Designing a minibinder for a rubrerythrin diiron-binding domain

The target is a rubrerythrin diiron-binding domain-containing protein from an Anaerolineae bacterium.

Target sequence: MTVSQSASLQVLTRALCLEIDGQAFYREAAARTADAKGRQMFLDLADAEALHQRLIQRQIDSLQASGQWAVDARITAVSCDPSQSLFPQGQARAQATGPRADELEALLFAIDKENESYELYRQGALAAAGDPMAEALYRFLMAAERDHFNILMANYEAIINAQHYAGS

Starting binder sequence: NIYEEAQEELEELIEKTEDDGKKLMLKIALAIFKRLSAAADNPDDDDDDEFIDALEDRAERILDRIKR

None of these binders has been made or tested, so every structure and binding effect described here is a prediction.

The first design changes binder arginine 65 to phenylalanine, and computed binding goes down. Arg65, in the binder's third helix, rests against target Ile160. Phe65 instead meets Tyr165, Ala166 and Gly167 near the end of the target chain, and binder Met25 also reaches Tyr165. Contacts with a possibly mobile chain end may be worth less than one with a helix. The starting sequence remains the baseline, the best design so far.

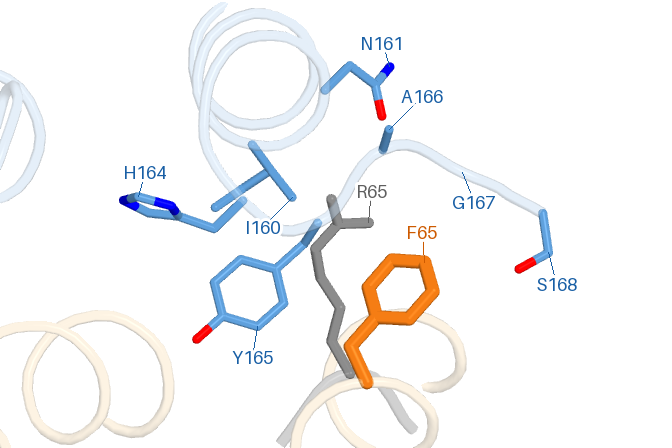
Arginine 65 to phenylalanine near target Ile160 and Tyr165, with the old side chain gray, the new one orange and target residues blue. Throughout, dashed lines are the polar contacts of just the one model drawn; the discussion ignores those that don't recur across predictions.

Changing leucine 55 to threonine is predicted to be strongly deleterious. Leu55, also in the third helix, lies against the ring of target Phe149, whereas the threonine variant cannot be placed reliably on the target. Threonine is shorter, more polar and less suited to a helix, so it probably covers that ring poorly. Leucine stays.

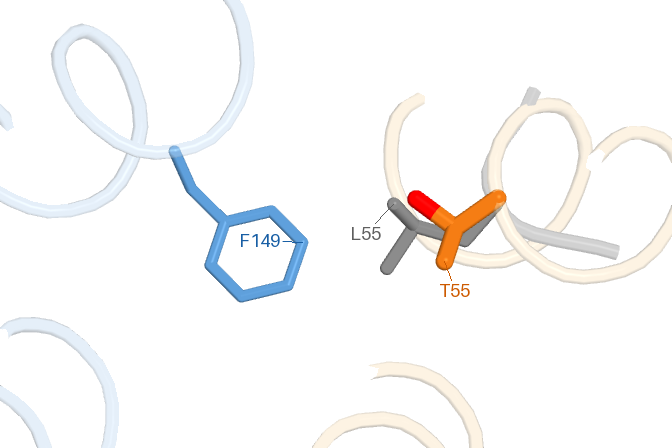
Leucine 55 to threonine, overlaid on the baseline pose beside target Phe149.

With lysine 22 changed to arginine, the design underperforms in silico and is set aside. Neither side chain makes a lasting contact with the target from this position in the second helix, and both are positive. The contacts do not explain the loss.

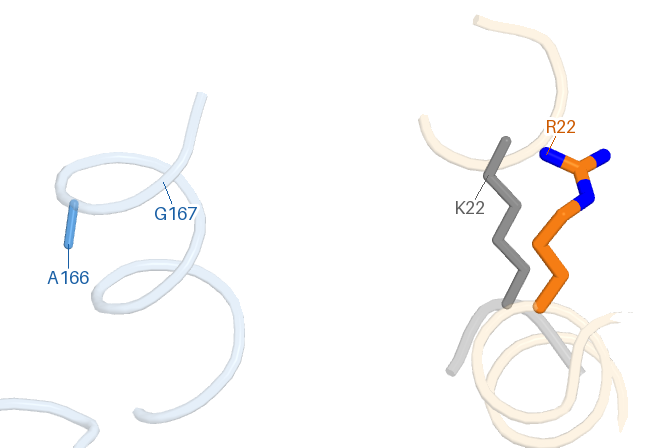
Lysine 22 to arginine, with target Ala166 and Gly167.

Changing arginine 58 to glutamate makes the binder far less likely to bind, by the model. Arg58 in the third helix touches target Met153 and forms a salt bridge with Glu157. The variant has no dependable binding position and is dropped. A likely reason is that the edit places a negative charge beside Glu157, turning attraction into repulsion.

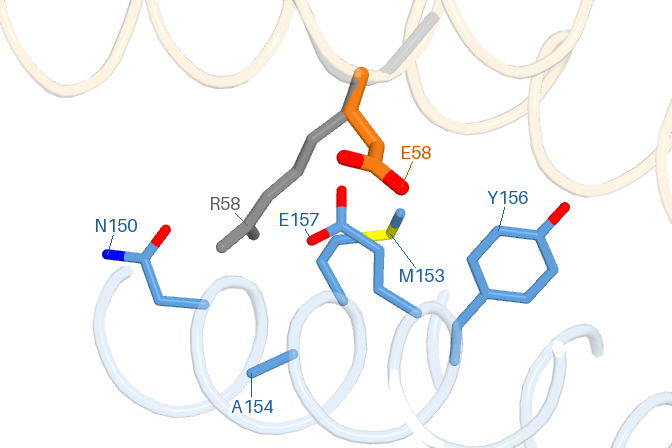
Arginine 58 to glutamate, overlaid on the baseline pose near target Met153 and Glu157.

The next design changes leucine 55 to aspartate, which is predicted to be severely damaging. The leucine's contact with target Phe149 gives way to a complex too uncertain to interpret. Burying a carboxylate against an aromatic face is costly, and together with the threonine result this suggests that the site needs a nonpolar side chain. The baseline is unchanged.

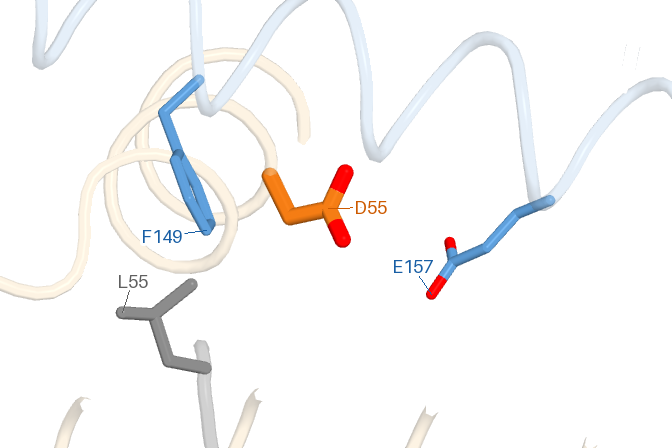
Leucine 55 to aspartate, overlaid on the baseline pose with target Phe149 and Glu157.

Computed binding goes down when lysine 27 is changed to proline. Both residues touch target Leu108, but the binder shifts. Its Leu24 leaves target Glu105 for Tyr156 and Ile160, and its Arg35 trades a hydrogen bond with Tyr118 for one with Asn115. Proline cannot donate a backbone hydrogen bond and may distort the second helix. Lysine is retained.

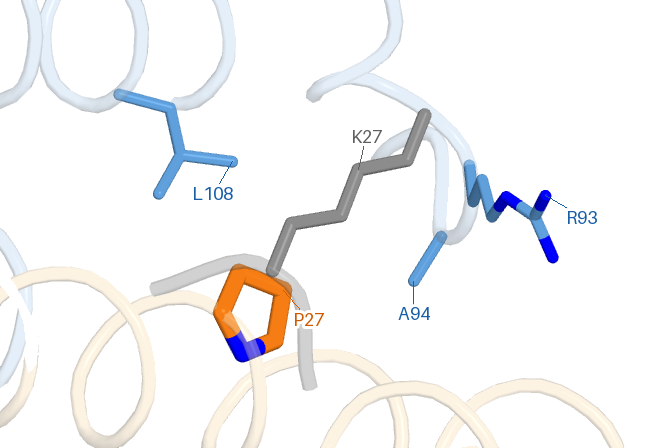
Lysine 27 to proline, with target Arg93, Ala94 and Leu108.

Changing glycine 21 to glutamate is predicted to be beneficial. Gly21, early in the second helix, only grazes target Thr97, and Glu21 makes similarly light contact with Leu104 and Gln163. Binder Leu24 gains a contact with target Ala101. These small differences hardly account for the gain, which may partly reflect a steadier helix once the flexible glycine is gone. This design becomes the baseline.

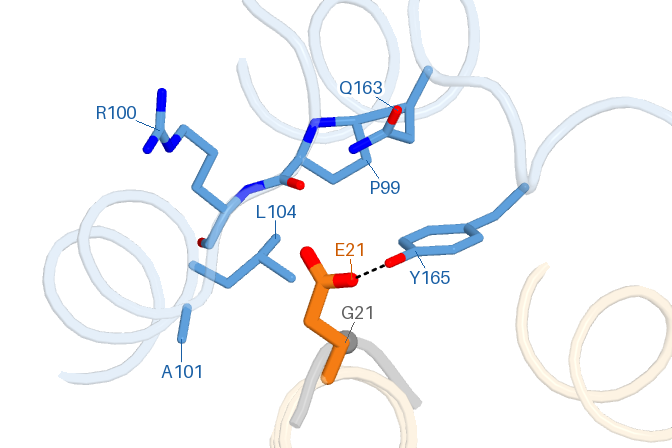
Glycine 21 to glutamate, with target Arg100, Ala101, Leu104 and Gln163.

A combined design changes alanine 31 to leucine, phenylalanine 51 to valine and arginine 68 to histidine. It underperforms badly in silico and is discarded. In the baseline, the backbone of Ala31 hydrogen-bonds to target Asn115, Phe51 lies against target Arg146 and Asn150, and the terminal Arg68 has no regular partner. The model finds no convincing complex for the variant. Leucine might crowd the close approach to Asn115, and valine might leave a gap, but the effects cannot be separated.

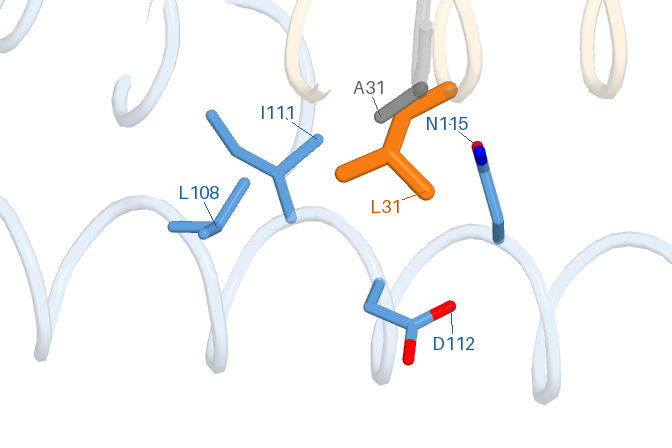
Alanine 31 to leucine, with target Leu108, Ile111, Asp112 and Asn115.

Changing leucine 24 to tryptophan, isoleucine 32 to lysine and arginine 68 to lysine together sends computed binding sharply down. Leu24 sits against target Ala101, Leu104 and Glu105, Ile32 touches target Met153, and Arg68 is free of steady contacts. The variant's placement is unreliable. Tryptophan could be too bulky, or lysine 32 could bring charge into a nonpolar patch, though no single edit can be blamed. None is kept.

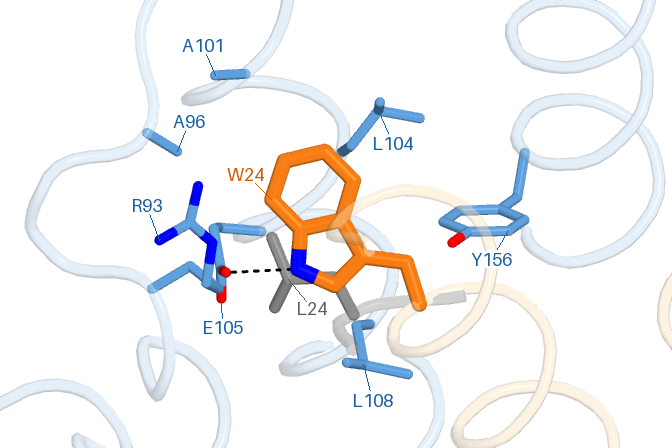
Leucine 24 to tryptophan, with target Ala101, Leu104, Glu105 and Leu108.

Changing leucine 55 to methionine is predicted to be neutral. Met55 preserves the contact with target Phe149 and extends to Met153. Elsewhere, binder Asp46 and Arg58 gain hydrogen bonds to target Arg146 and Asn150, while binder Asp45 loses a salt bridge with target Arg122. Methionine apparently supplies the nonpolar reach that threonine and aspartate lack. With no clear advantage to it, the baseline keeps leucine.

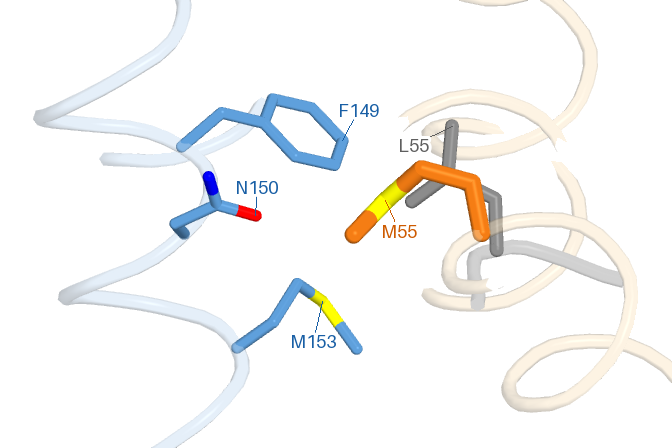
Leucine 55 to methionine, with target Phe149, Asn150 and Met153.

The edit of aspartate 45 to asparagine is predicted to be tolerated, with binding about unchanged. Asp45, in the loop between the second and third helices, hydrogen-bonds to target Tyr118 and pairs with Arg122. Uncharged Asn45 merely brushes Tyr118, while binder Ala38 comes against that ring and binder Arg58 bonds to target Asn150. The lost salt bridge may be worth little, or the new contacts may compensate. Aspartate remains.

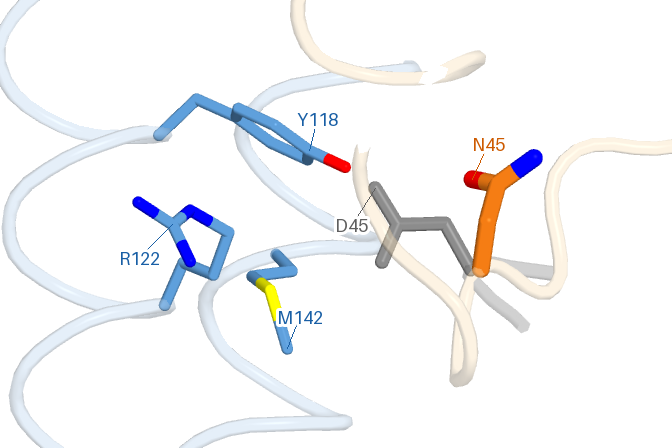
Aspartate 45 to asparagine, with target Tyr118, Arg122 and Met142.

With aspartate 20 changed to arginine, the design outperforms the baseline in silico. Asp20, at the start of the second helix, has no persistent target partner. Arg20 lies against target Ala101 and forms salt bridges with Asp102 and Glu105. Its neighbor Glu21 now pairs with target Arg100 and settles against Leu104, and binder Asp45 touches target Met142. The two adjacent binder charges complement those on the target, which probably explains the gain. The baseline now carries Arg20 and Glu21.

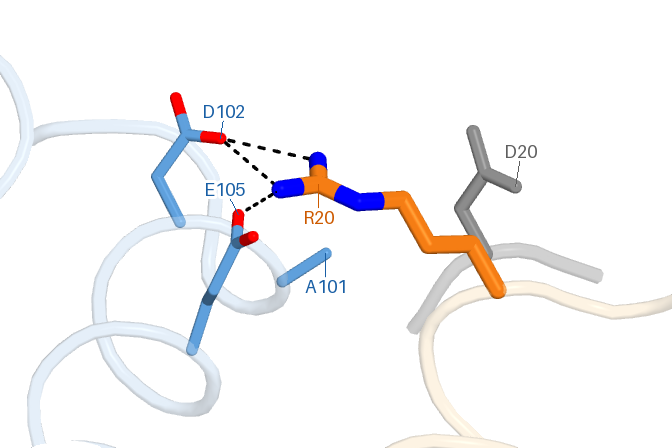
Aspartate 20 to arginine, with target Ala101, Asp102 and Glu105.

Another design changes alanine 31 to methionine, isoleucine 32 to leucine and arginine 35 to leucine, and the set is predicted to be highly deleterious. Along the baseline's second helix, Ala31 bonds through its backbone to target Asn115, Ile32 touches Phe149 and Met153, and Arg35 lies against Tyr118 and Phe149 while hydrogen-bonding to Tyr118. The variant yields no trustworthy arrangement, even though it removes a positive charge near target Arg146. Enlarging residue 31 has again accompanied a large loss, but never in isolation, so crowding there is only a suspicion. The edits are dropped.

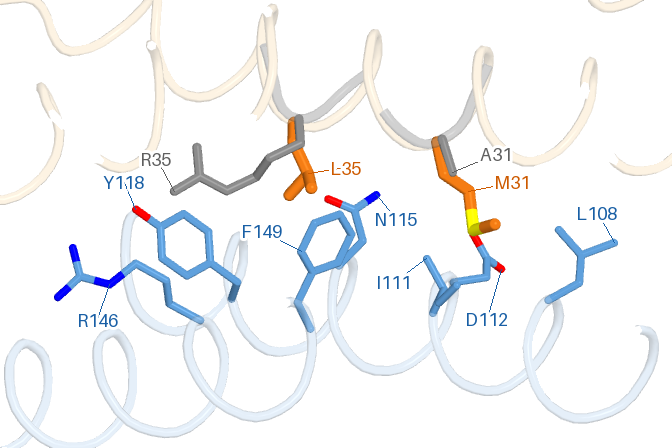
Arginine 35 to leucine and alanine 31 to methionine, with target Asn115, Tyr118, Arg146 and Phe149.

Changing leucine 24 to alanine, arginine 58 to threonine and isoleucine 62 to threonine makes the binder more likely to bind, by the model. Ala24 keeps only Leu104 among the leucine's target partners. Thr58 gives up Met153 and the salt bridge, but touches target Tyr156 and hydrogen-bonds to Glu157. Thr62 retains the isoleucine's contact with Tyr156 and adds a hydrogen bond to it.

Elsewhere, binder Ala54 reaches the target loop at Leu86 and Phe87, and binder Met25 gains Leu104 while losing Ile160. Binder Ile32 loses Phe149, and Arg35 loses its hydrogen bond to Tyr118. Smaller side chains may let the binder seat more closely, though the credit belongs to the set. A positive charge at position 58 is evidently dispensable here, which supports repulsion as the trouble with glutamate. All three edits enter the baseline.

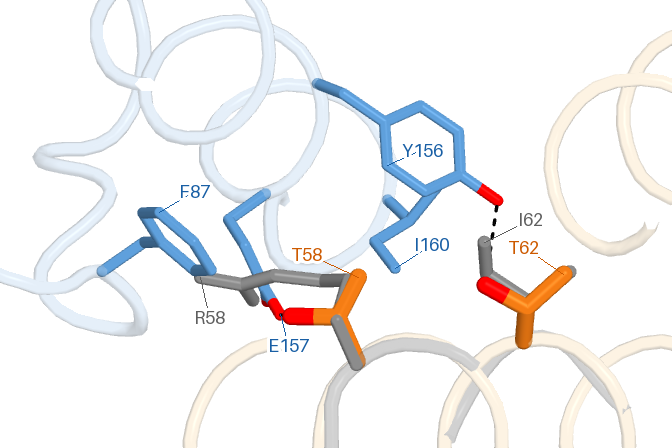
Arginine 58 to threonine and isoleucine 62 to threonine, with the old binder overlaid on the new pose near target Phe87, Tyr156, Glu157 and Ile160.

Computed binding holds about level when alanine 24 is changed to isoleucine. Alanine touches only target Leu104, whereas isoleucine also reaches Ala101, Glu105 and Leu108, and binder Arg35 regains its hydrogen bond to Tyr118. The wider contact brings no clear benefit, suggesting that this site accepts either a small or a medium nonpolar residue. Alanine stays.

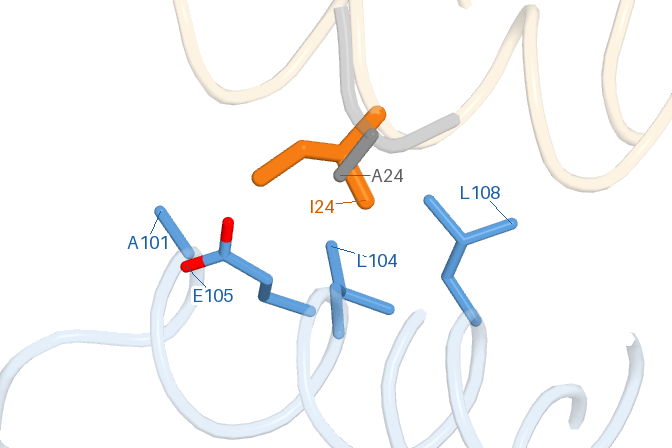
Alanine 24 to isoleucine, with target Ala101, Leu104, Glu105 and Leu108.

Changing aspartate 44 to glutamate is predicted to be neutral. Neither of these acidic loop residues engages the target steadily, although binder Arg35 again hydrogen-bonds to target Tyr118. A little extra length away from the interface appears to matter little, and the baseline stands.

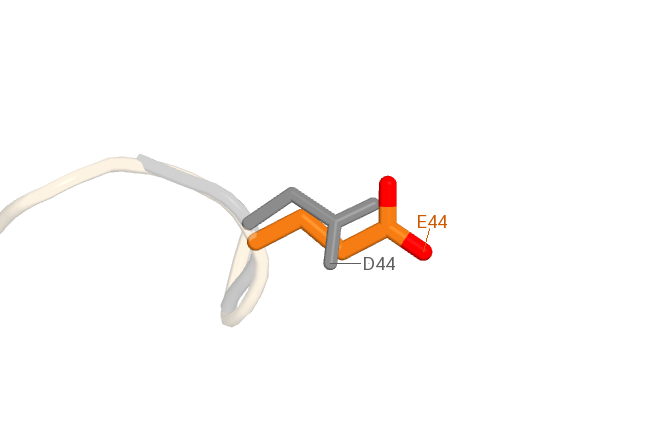
Aspartate 44 to glutamate, with no target residue close enough to be drawn.

The best design overall carries aspartate 20 to arginine, glycine 21 to glutamate, leucine 24 to alanine, arginine 58 to threonine and isoleucine 62 to threonine. It far outperforms the starting binder in silico, and its interface is modelled with confidence.

Final binder sequence: NIYEEAQEELEELIEKTEDREKKAMLKIALAIFKRLSAAADNPDDDDDDEFIDALEDTAERTLDRIKR

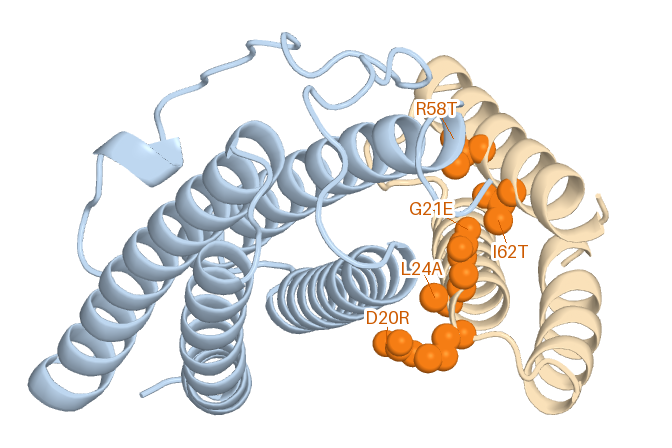
The whole final complex, with the target pale blue, the binder pale orange and side chains that differ from the start as orange spheres.

For this target, the predictions favor a nonpolar center on the binder's second and third helices. Position 55 needs a side chain such as leucine or methionine against target Phe149 and Met153. Binder Met25, Ile28, Ile32 and Phe51 extend this surface across target Leu104, Leu108, Ile111, Phe149, Met153 and Tyr156, although their individual contributions are untested. Position 24 accepts alanine or isoleucine, and alanine remains the cautious choice at position 31 beside target Asn115.

Around that center, the predictions favor matched polar groups: arginine at binder position 20 for target Asp102 and Glu105, and glutamate at 21 for target Arg100. Threonines at 58 and 62, introduced together with Ala24, offer hydrogen bonds to target Glu157 and Tyr156. The binder's acidic loop faces target Arg122 and Arg146, but the charge at position 45 appears optional. The choices to avoid are short polar or charged residues at 55, a negative charge at 58, proline at 27, phenylalanine at 65 and, for reasons the contacts do not reveal, arginine at 22.